The target was a Bacteroidota protein described as the cAMP-binding domain of CRP or of a regulatory subunit of cAMP-dependent protein kinases.

Target sequence: MFTKNETDQSNLSTTDRLRKEIEEFVCLSEQELDFVLDHFQLRHFKKHQIILHEGDNAQHEYFVLDGLLRVTKLDATGKEHILQFGMENRWITDSEAYHTQSKATLTIDCLEKTTAFSLTLEQRDKLCQALPKMETFFLKKTTLALLTLQKRILCFLSSNASDRYHHILSVYPGLIQRVPKAMIASYLGVSRETLSRLSKTNP

Starting nanobody (VHH), numbered sequentially along its chain: QVQLQESGGGLVQPGGSLRLSCAASGSIAFIYQMGWYRQPPGKQREWVATITRNGFKRYADSVKGRFAISRDNAKNTVYLQMNDLKPEDTAVYYCNAVNYLIASWGQGTQVTVSS

Here is the predicted structure of the unmutated complex.
């Protein structure tokens, strides 16, 4: 017989979603959870809304509850490069701008109607001062983000396009069914023609 | 290295049900996500459902309300309950596990829905 780990996520409260994310790494009492929640703000964004534009003050990091975010950079020629997607249960921000409190160097927009918790650096610092176990949580979260970024760099440097394609199928479950192929090609660093060919081959 | 073993496939009539199982073994300590994909005849592999280590579940639109993913953390086993099966659900179903962004795949189990 299955246990509470089988709960249907579609019925979880926003509070339970954040609790489960934090409790992957640290335990919270009910009072501690309430204190943590006081530092987050629940946000609702429309499809196509730009929630951070290059040059803005980057005030928030986001934990995606439902929806899909995209992180992009315009290069000097005006070409758009996709750095990252933010699917459900992912943390998204312009990390340099957020942590150094400088102007945004990236754009973040919503590919779908999106619900997320947001957290300012000021509130994150207050939370960690008052509840030090949250420093442990953020350290572990950041370590995993580093591993993800390292893997992405290694994929660009050493993996062929086919391996990159099949890897994204696993890392971003269902993303290919949620976005245009052109976005997938941009993220993988391949042409649309190459992606079309890869999508017709086995892993 | 993670090894994945699927079971539970078979032939079923439209409207019927099947339950797929996938047991994970080997280097399983840091599997944070498991899921099911399927490859219909002559088509590309497509995502069906995922469940994260903390129990978060997602489903492809084509199966919402008919399929249910679940897991037994003690056994490192994920299940896919498939109800109200349709001919278009005919495919090889693959189990998937993600560990440090490295994906492991099973060998697949055939599901055939026909009268």
């Amino acid at each position: 017989m299955f246990t509470k780990n089988e709960t249907d996520q579609s019925n979880l409260s926003t509070t339970d979603r954040l609790r489960k994310e934090i409790e992957e790494f640290v335990c919270l009492s009910e009072q501690e959870l309430d204190f943590v929640l006081d530092h987050f703000q629940l946000r609702h964004f429309k499809k196509h809304q730009i929630i951070l534009h290059e040059g803005d003050n980057a005030q928030h990091e986001y934990f995606v509850l439902d929806g899909l975010l995209r992180v992009t950079k315009l290069d000097a020629t005006g070409k758009e490069h996709i750095l990252q997607f933010g699917m459900e249960n992912r943390w998204i921000t312009d990390s340099e701008a957020y942590h150094t409190q400088s102007k945004a160097t990236l754009t973040i927009d919503c590919l779908e109607k999106t619900t997320a918790f947001s957290l300012t650096l000021e509130q994150r610092d207050k939370l960690c001062q008052a509840l030090p176990k949250m420093e442990t949580f953020f350290l572990k979260k950041t370590t995993l983000a580093l591993l993800t970024l390292q893997k992405r760099i290694l994929c660009f440097l050493s993996s062929n396009a086919s391996d990159r394609y099949h890897h994204i199928l696993s890392v971003y479950p269902g993303l290919i069914q949620r976005v245009p192929k052109a976005m997938i090609a941009s993220y993988l660093g391949v042409s649309r023609e190459t992606l079309s060919r890869l999508s017709k081959t086995n892993p | 290295q993670v090894q994945l073993q699927e079971s539970g496939g078979g032939l079923v009539q439209p409207g019927g049900s099947l339950r797929l199982s996938c047991a994970a073994s080997g280097s399983i300590a840091f599997i944070y996500q498991m899921g099911w994909y399927r490859q219909p005849p002559g088509k590309q592999r497509e995502w069906v459902a995922t469940i994260t280590r903390n129990g978060f579940k997602r489903y492809a639109d084509s199966v919402k309300g008919r399929f249910a993913i679940s897991r037994d953390n003690a056994k490192n086993t994920v299940y896919l309950q498939m109800n109200d099966l349709k001919p278009e659900d005919t495919a090889v179903y693959y189990c998937n596990a993600v560990n440090y962004l490295i994906a492991s795949w099973g060998q697949g189990t055939q599901v055939t829905v026909s009268s």

All structures and binding outcomes here were predicted by computation, not measured.

With the replacement Asn54→Asp in CDR2, the binder was predicted to bind the target far less readily. Asn54 had rested against the target's Lys20, whereas the variant could not be placed on the target with confidence. Aspartate is nearly the same shape as asparagine, so its negative charge, near the target's Glu21 and Glu24, was the likely difficulty.

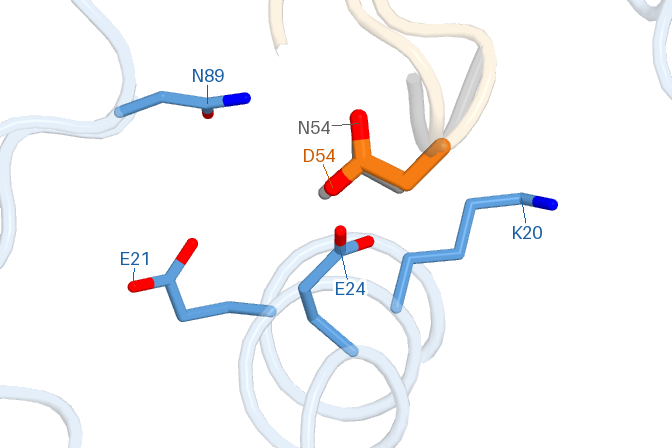
Asn54→Asp laid onto the earlier design's pose, with the old side chain gray, the new one orange, and target residues Lys20, Glu21, Glu24 and Asn89 blue. Dashes in these pictures mark polar contacts in a single prediction; the discussion ignores those that don't recur across predictions.

Applied to the starting binder, Arg53→Phe in CDR2 was predicted to be highly detrimental to binding. Arg53 had lain against the target's Glu24 and formed a salt bridge with it. An uncharged ring cannot make that pairing, which may explain why no reliable pose emerged.

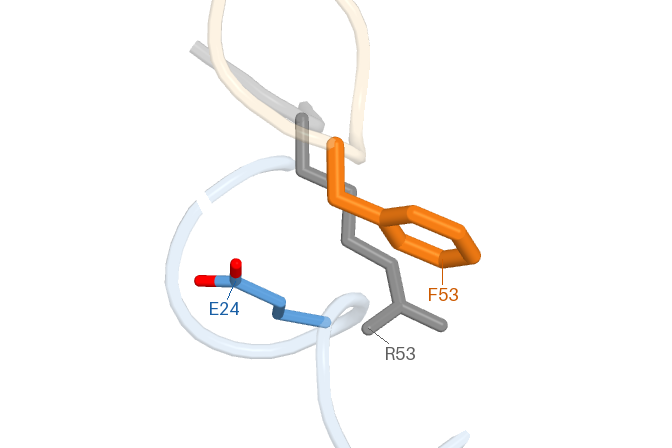
Arg53→Phe beside the target's Glu24.

Per the model, Gln33→Val in CDR1 probably impaired recognition of the target severely. Gln33 had hydrogen-bonded to the backbone of the target's Ser170 and touched its Pro173. Valine is shorter and has no polar group to offer, a plausible reason that the variant found no convincing placement. The starting design remained the incumbent, the best design so far.

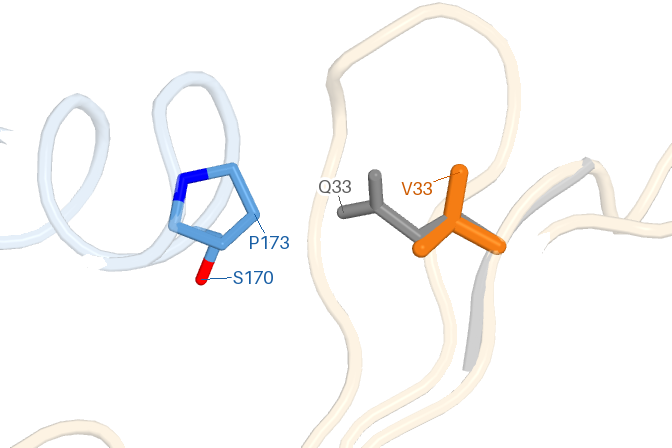
Gln33→Val laid onto the earlier design's pose, with target residues Ser170 and Pro173.

The variant combining Tyr32→Arg in CDR1 with Asn54→Ser was a better predicted binder than the incumbent, and both replacements were carried forward. Tyr32 had made no consistent contact, but Arg32 formed a salt bridge with the target's Glu24 and leaned on its Phe25. Ser54 still touched the target's Lys20 and added hydrogen bonds to Glu24 through both side chain and backbone. The pose shifted, separating the binder's Phe56 and Lys57 from the target's Gln9 and Thr7, respectively. Fuller engagement of Glu24 probably lay behind the gain, though neither replacement could be credited alone.

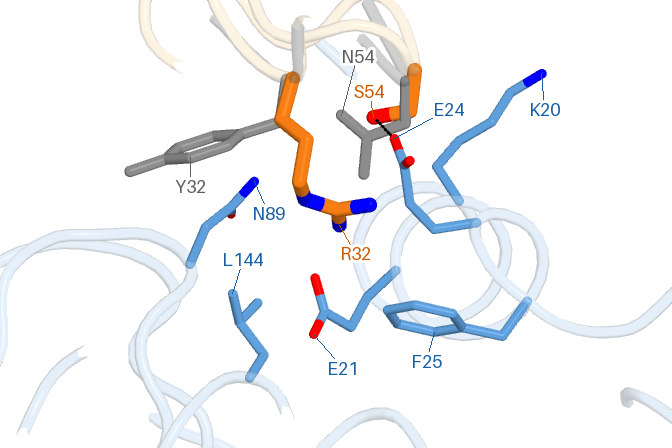
Tyr32→Arg and Asn54→Ser among target residues Lys20, Glu21, Glu24, Phe25, Asn89 and Leu144.

Carrying Ser54→Lys and Arg58→Asn, both in CDR2, the binder was expected to bind far less readily than the incumbent. Arg58 had formed a salt bridge with the target's Glu88 and a hydrogen bond to the backbone of its Pro173, and asparagine lacks both the charge and the reach. Lysine at 54 meanwhile put a long, positive side chain where serine had touched the target's Lys20. No trustworthy pose resulted, and either replacement could have been responsible.

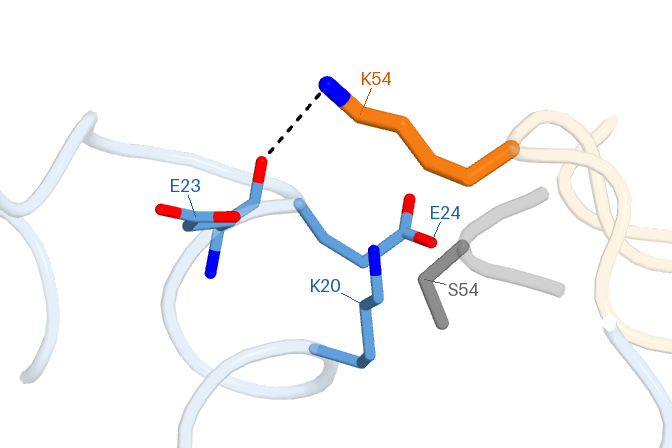
Ser54→Lys with target residues Lys20, Glu23 and Glu24.

Made in the incumbent containing Arg32 and Ser54, Arg53→Phe was predicted to be detrimental to binding. The salt bridge to the target's Glu24 gave way to a glancing contact from the ring. The penalty was smaller than in the starting design, perhaps because the binder now had other polar partners for that glutamate.

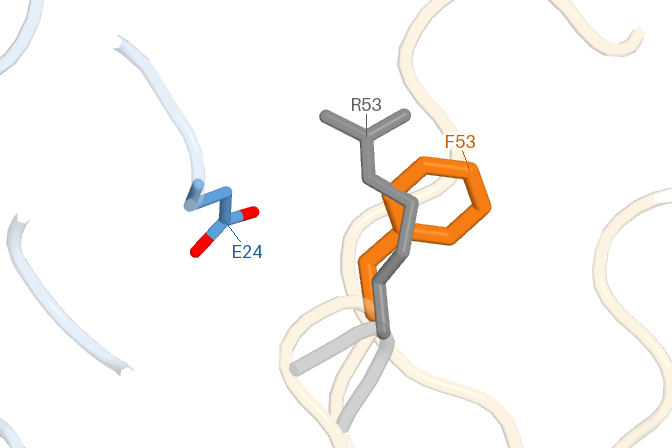
Arg53→Phe and the target's Glu24.

According to the model, Arg58→Lys probably weakened recognition of the target. Lysine preserved the salt bridge with the target's Glu88 and, like arginine, sat near its positively charged Arg178, but the hydrogen bond to the target's Pro173 backbone disappeared. Charge alone therefore seemed insufficient: arginine's branched guanidinium group could serve the carboxylate and the backbone at once.

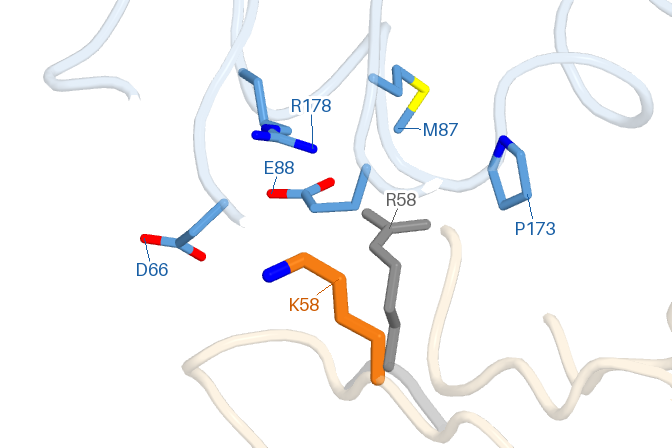
Arg58→Lys with target residues Asp66, Met87, Glu88, Pro173 and Arg178.

The Ser54→Leu variant was computed to be a much worse binder than the incumbent. Leucine touched the target's Glu24 but gave up serine's hydrogen bonds to it, along with the contact to the target's Lys20. The binder shifted and gained contacts elsewhere, including hydrogen bonds from Arg45 to the target's Asn202 and from Arg53 to the Glu24 backbone. These apparently could not offset a bulky hydrocarbon in a charged patch.

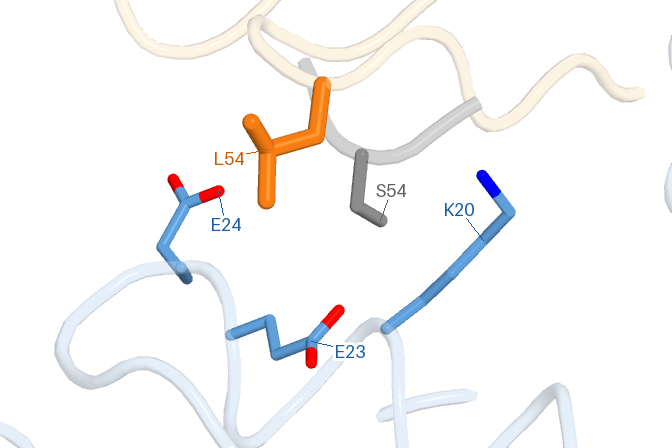
Ser54→Leu near target residues Lys20, Glu23 and Glu24.

With Asn96→Leu in CDR3, the binder was predicted to bind more readily, and this variant became the incumbent. Asn96 had hydrogen-bonded to the target's Ser170, whereas leucine simply nestled against it. In the binder's framework, Trp105 gained contact with the target's Leu169, and Arg45 a hydrogen bond to its Asn202. A polar group must shed water to enter an interface, so nonpolar contact with this helix may have been worth more than the original hydrogen bond.

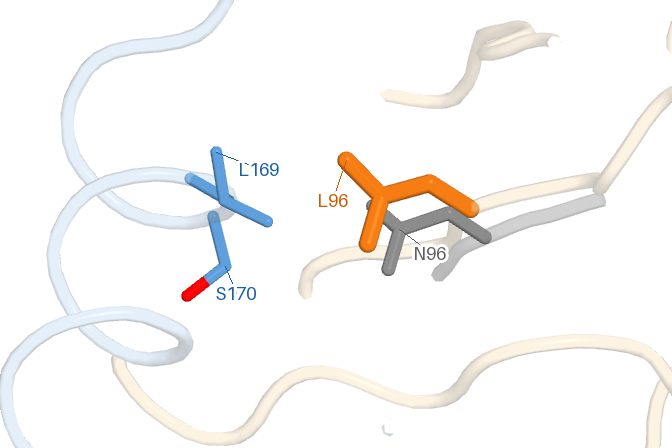
Asn96→Leu beside the target's Leu169 and Ser170.

Applied together, Arg53→His in CDR2 and Tyr100→Ile in CDR3 were predicted to harm binding. His53 stayed against the target's Glu24 but made no salt bridge, as expected of a mostly neutral side chain. Ile100 kept tyrosine's contact with the target's Leu144 and also reached its Leu147, while the binder's Arg58 lost its hydrogen bond to the target's Pro173. The polar losses were the likelier cause, although the effect of Ile100 was not isolated.

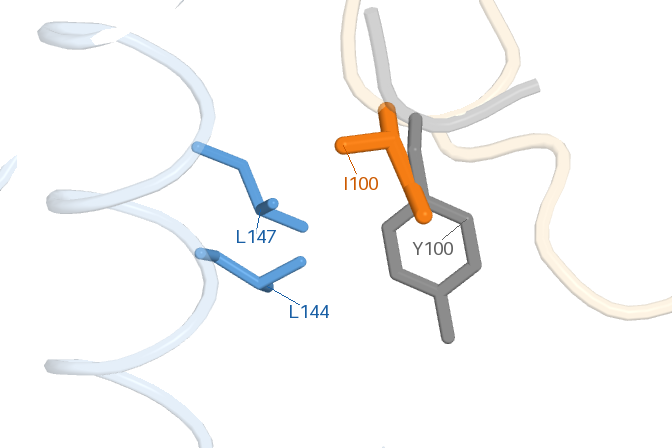
Tyr100→Ile with the target's Leu144 and Leu147.

Per the model, Ser54→Asp probably caused a large loss of recognition. Serine had rested on the target's Lys20 in this incumbent, and with aspartate no dependable pose was found. As with Asn54→Asp, the nearby lysine did not appear to make an acid welcome, possibly because the same target helix also presented Glu21 and Glu24.

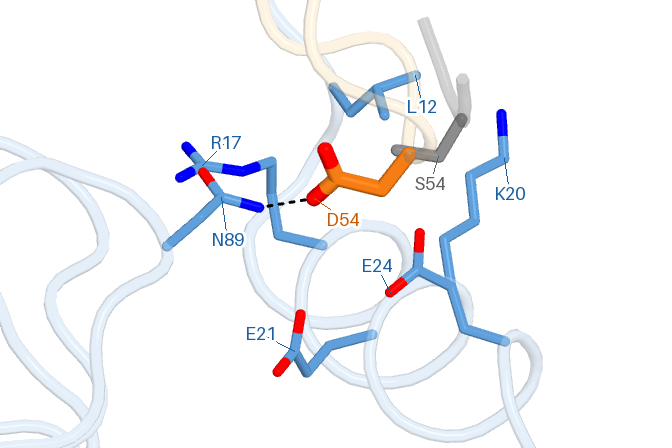
Ser54→Asp among target residues Leu12, Arg17, Lys20, Glu21, Glu24 and Asn89.

The Ser54→Glu variant was a worse predicted binder than the incumbent. Glutamate maintained the contact with the target's Lys20 but brought its negative charge close to the target's Glu24, suggesting repulsion. It cost less than aspartate had, perhaps because the longer chain gave the carboxylate more freedom to move.

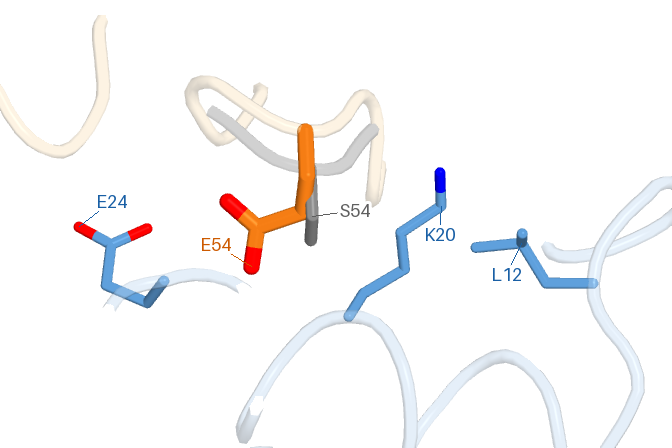
Ser54→Glu with target residues Leu12, Lys20 and Glu24.

Bearing Thr52→Tyr in CDR2, the binder was expected to bind more readily, and the replacement was kept. Threonine had only grazed the target's Asn89, and tyrosine brushed its Glu88, Asn89 and Pro173 just as lightly. Elsewhere, the binder's Arg45, Val98 and Trp105 lost their respective contacts with the target's Asn202, Ser170 and Leu169. The contacts did not explain this improvement.

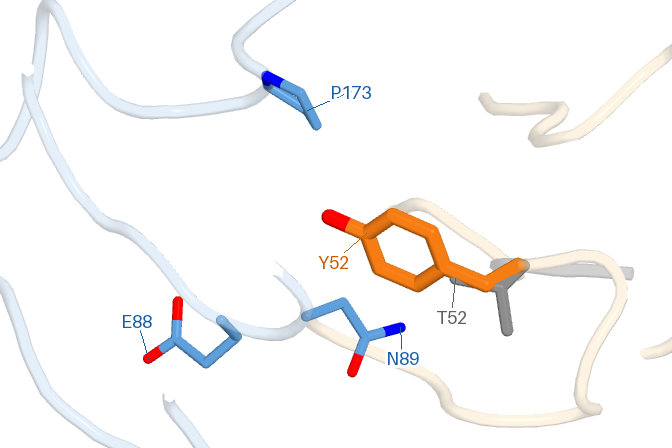
Thr52→Tyr near target residues Glu88, Asn89 and Pro173.

Introduced into this new incumbent, Ser54→Thr and Gly55→Phe were predicted to be strongly detrimental to binding. Gly55 had skimmed the target's Asn11 and Leu12, while phenylalanine settled against its Leu12, Arg17 and Lys20. Thr54 lost serine's contact with Lys20 and found no steady substitute. New framework contacts with the target's Phe2 and Gln177 did not rescue the variant. The added bulk or the loss of glycine's flexibility may have strained CDR2, but the two replacements could not be judged separately.

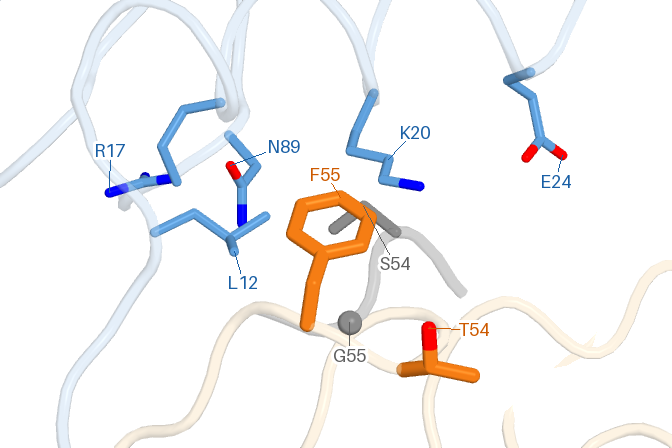
Ser54→Thr and Gly55→Phe with target residues Leu12, Arg17, Lys20, Glu24 and Asn89.

In the model, Ser54→Asp on the Tyr52 background probably impaired recognition greatly. Aspartate retained serine's contact with the target's Lys20 and added a salt bridge to its Arg17 and a hydrogen bond to its Asn89. However, the pose shifted: the binder's Phe56 and Lys57 let go of the target's Asn11, Arg58 lost its bond to the target's Pro173, and Ile31 and Met34 of the binder met the target's N-terminus. The attractive local contacts seemed to come at the expense of the rest of CDR2.

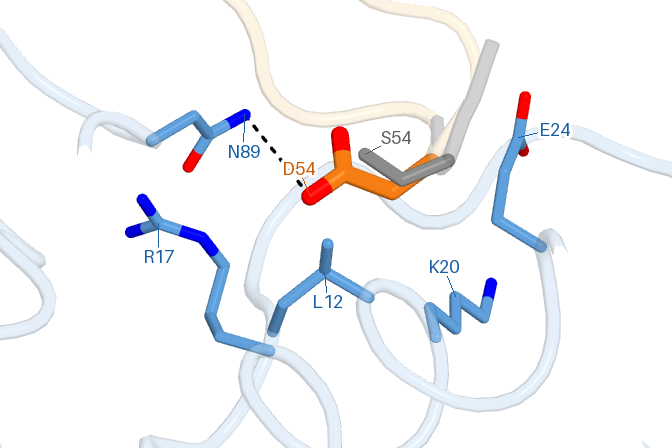
Ser54→Asp with target residues Leu12, Arg17, Lys20, Glu24 and Asn89.

The variant pairing Ser54→Asp with Phe56→Tyr was modelled as a far worse binder than the incumbent. Asp54 again engaged the target's Arg17 and Asn89 in a shifted pose. Tyr56 kept the ring's contacts with the target's Arg17 and Glu88 and hydrogen-bonded to its Asp66, but no longer touched its Asn11. The binder also lost the Arg53 salt bridge and the hydrogen bonds from Lys57 and Arg58 to the target's Asn11 and Pro173. Since aspartate alone had been very costly, little could be concluded about tyrosine.

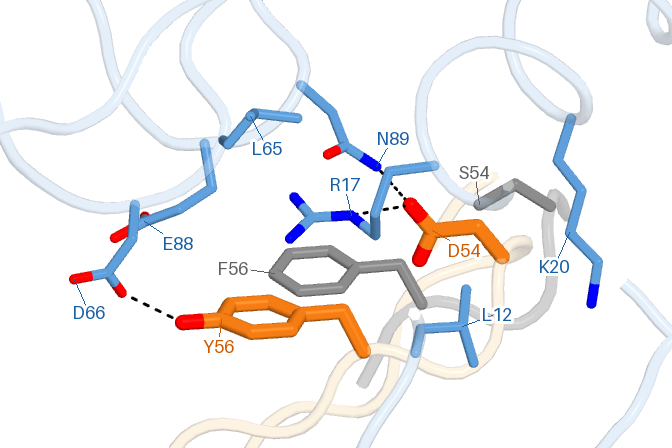
Ser54→Asp and Phe56→Tyr among target residues Leu12, Arg17, Lys20, Leu65, Asp66, Glu88 and Asn89.

The best design overall carried Tyr32→Arg, Thr52→Tyr, Asn54→Ser and Asn96→Leu. It was predicted to bind far better than the starting nanobody, with moderate confidence in its modelled interface.

Final sequence: QVQLQESGGGLVQPGGSLRLSCAASGSIAFIRQMGWYRQPPGKQREWVATIYRSGFKRYADSVKGRFAISRDNAKNTVYLQMNDLKPEDTAVYYCLAVNYLIASWGQGTQVTVSS

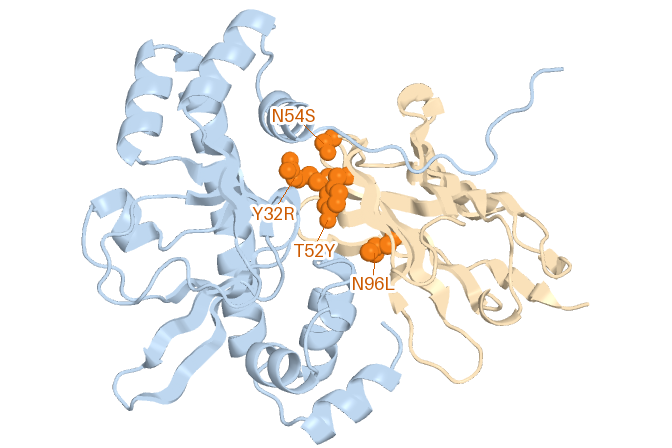
The whole final complex, with the target pale blue, the binder pale orange, and side chains that differ from the start as orange spheres.

Taken together, the predictions favored a binder that met the target's acidic residues with arginine: at positions 32 and 53 for Glu24, and at 58 for Glu88 and the backbone of Pro173. Single replacements supported Arg53 and Arg58, whereas Arg32 was introduced only alongside Ser54. They also favored small, neutral serine at 54, tyrosine at 52, and nonpolar leucine at 96 against the target's Ser170. Around these, the binder's Phe56 lay against the target's Asn11, Arg17 and Glu88, and its Leu101 against the target's Leu147, Thr148 and Lys151. The framework aromatics Tyr37 and Trp47 covered the target's Leu169 and Pro173, respectively.

The predictions disfavored removing the charge at binder position 53, substituting even lysine at 58 and, in the starting design, placing valine at 33. At 54, acidic side chains and leucine fared poorly, as did lysine paired with Asn58 and threonine paired with Phe55. Against this target, preserving the existing polar contacts of CDR2 generally counted for more than adding new contacts at their expense.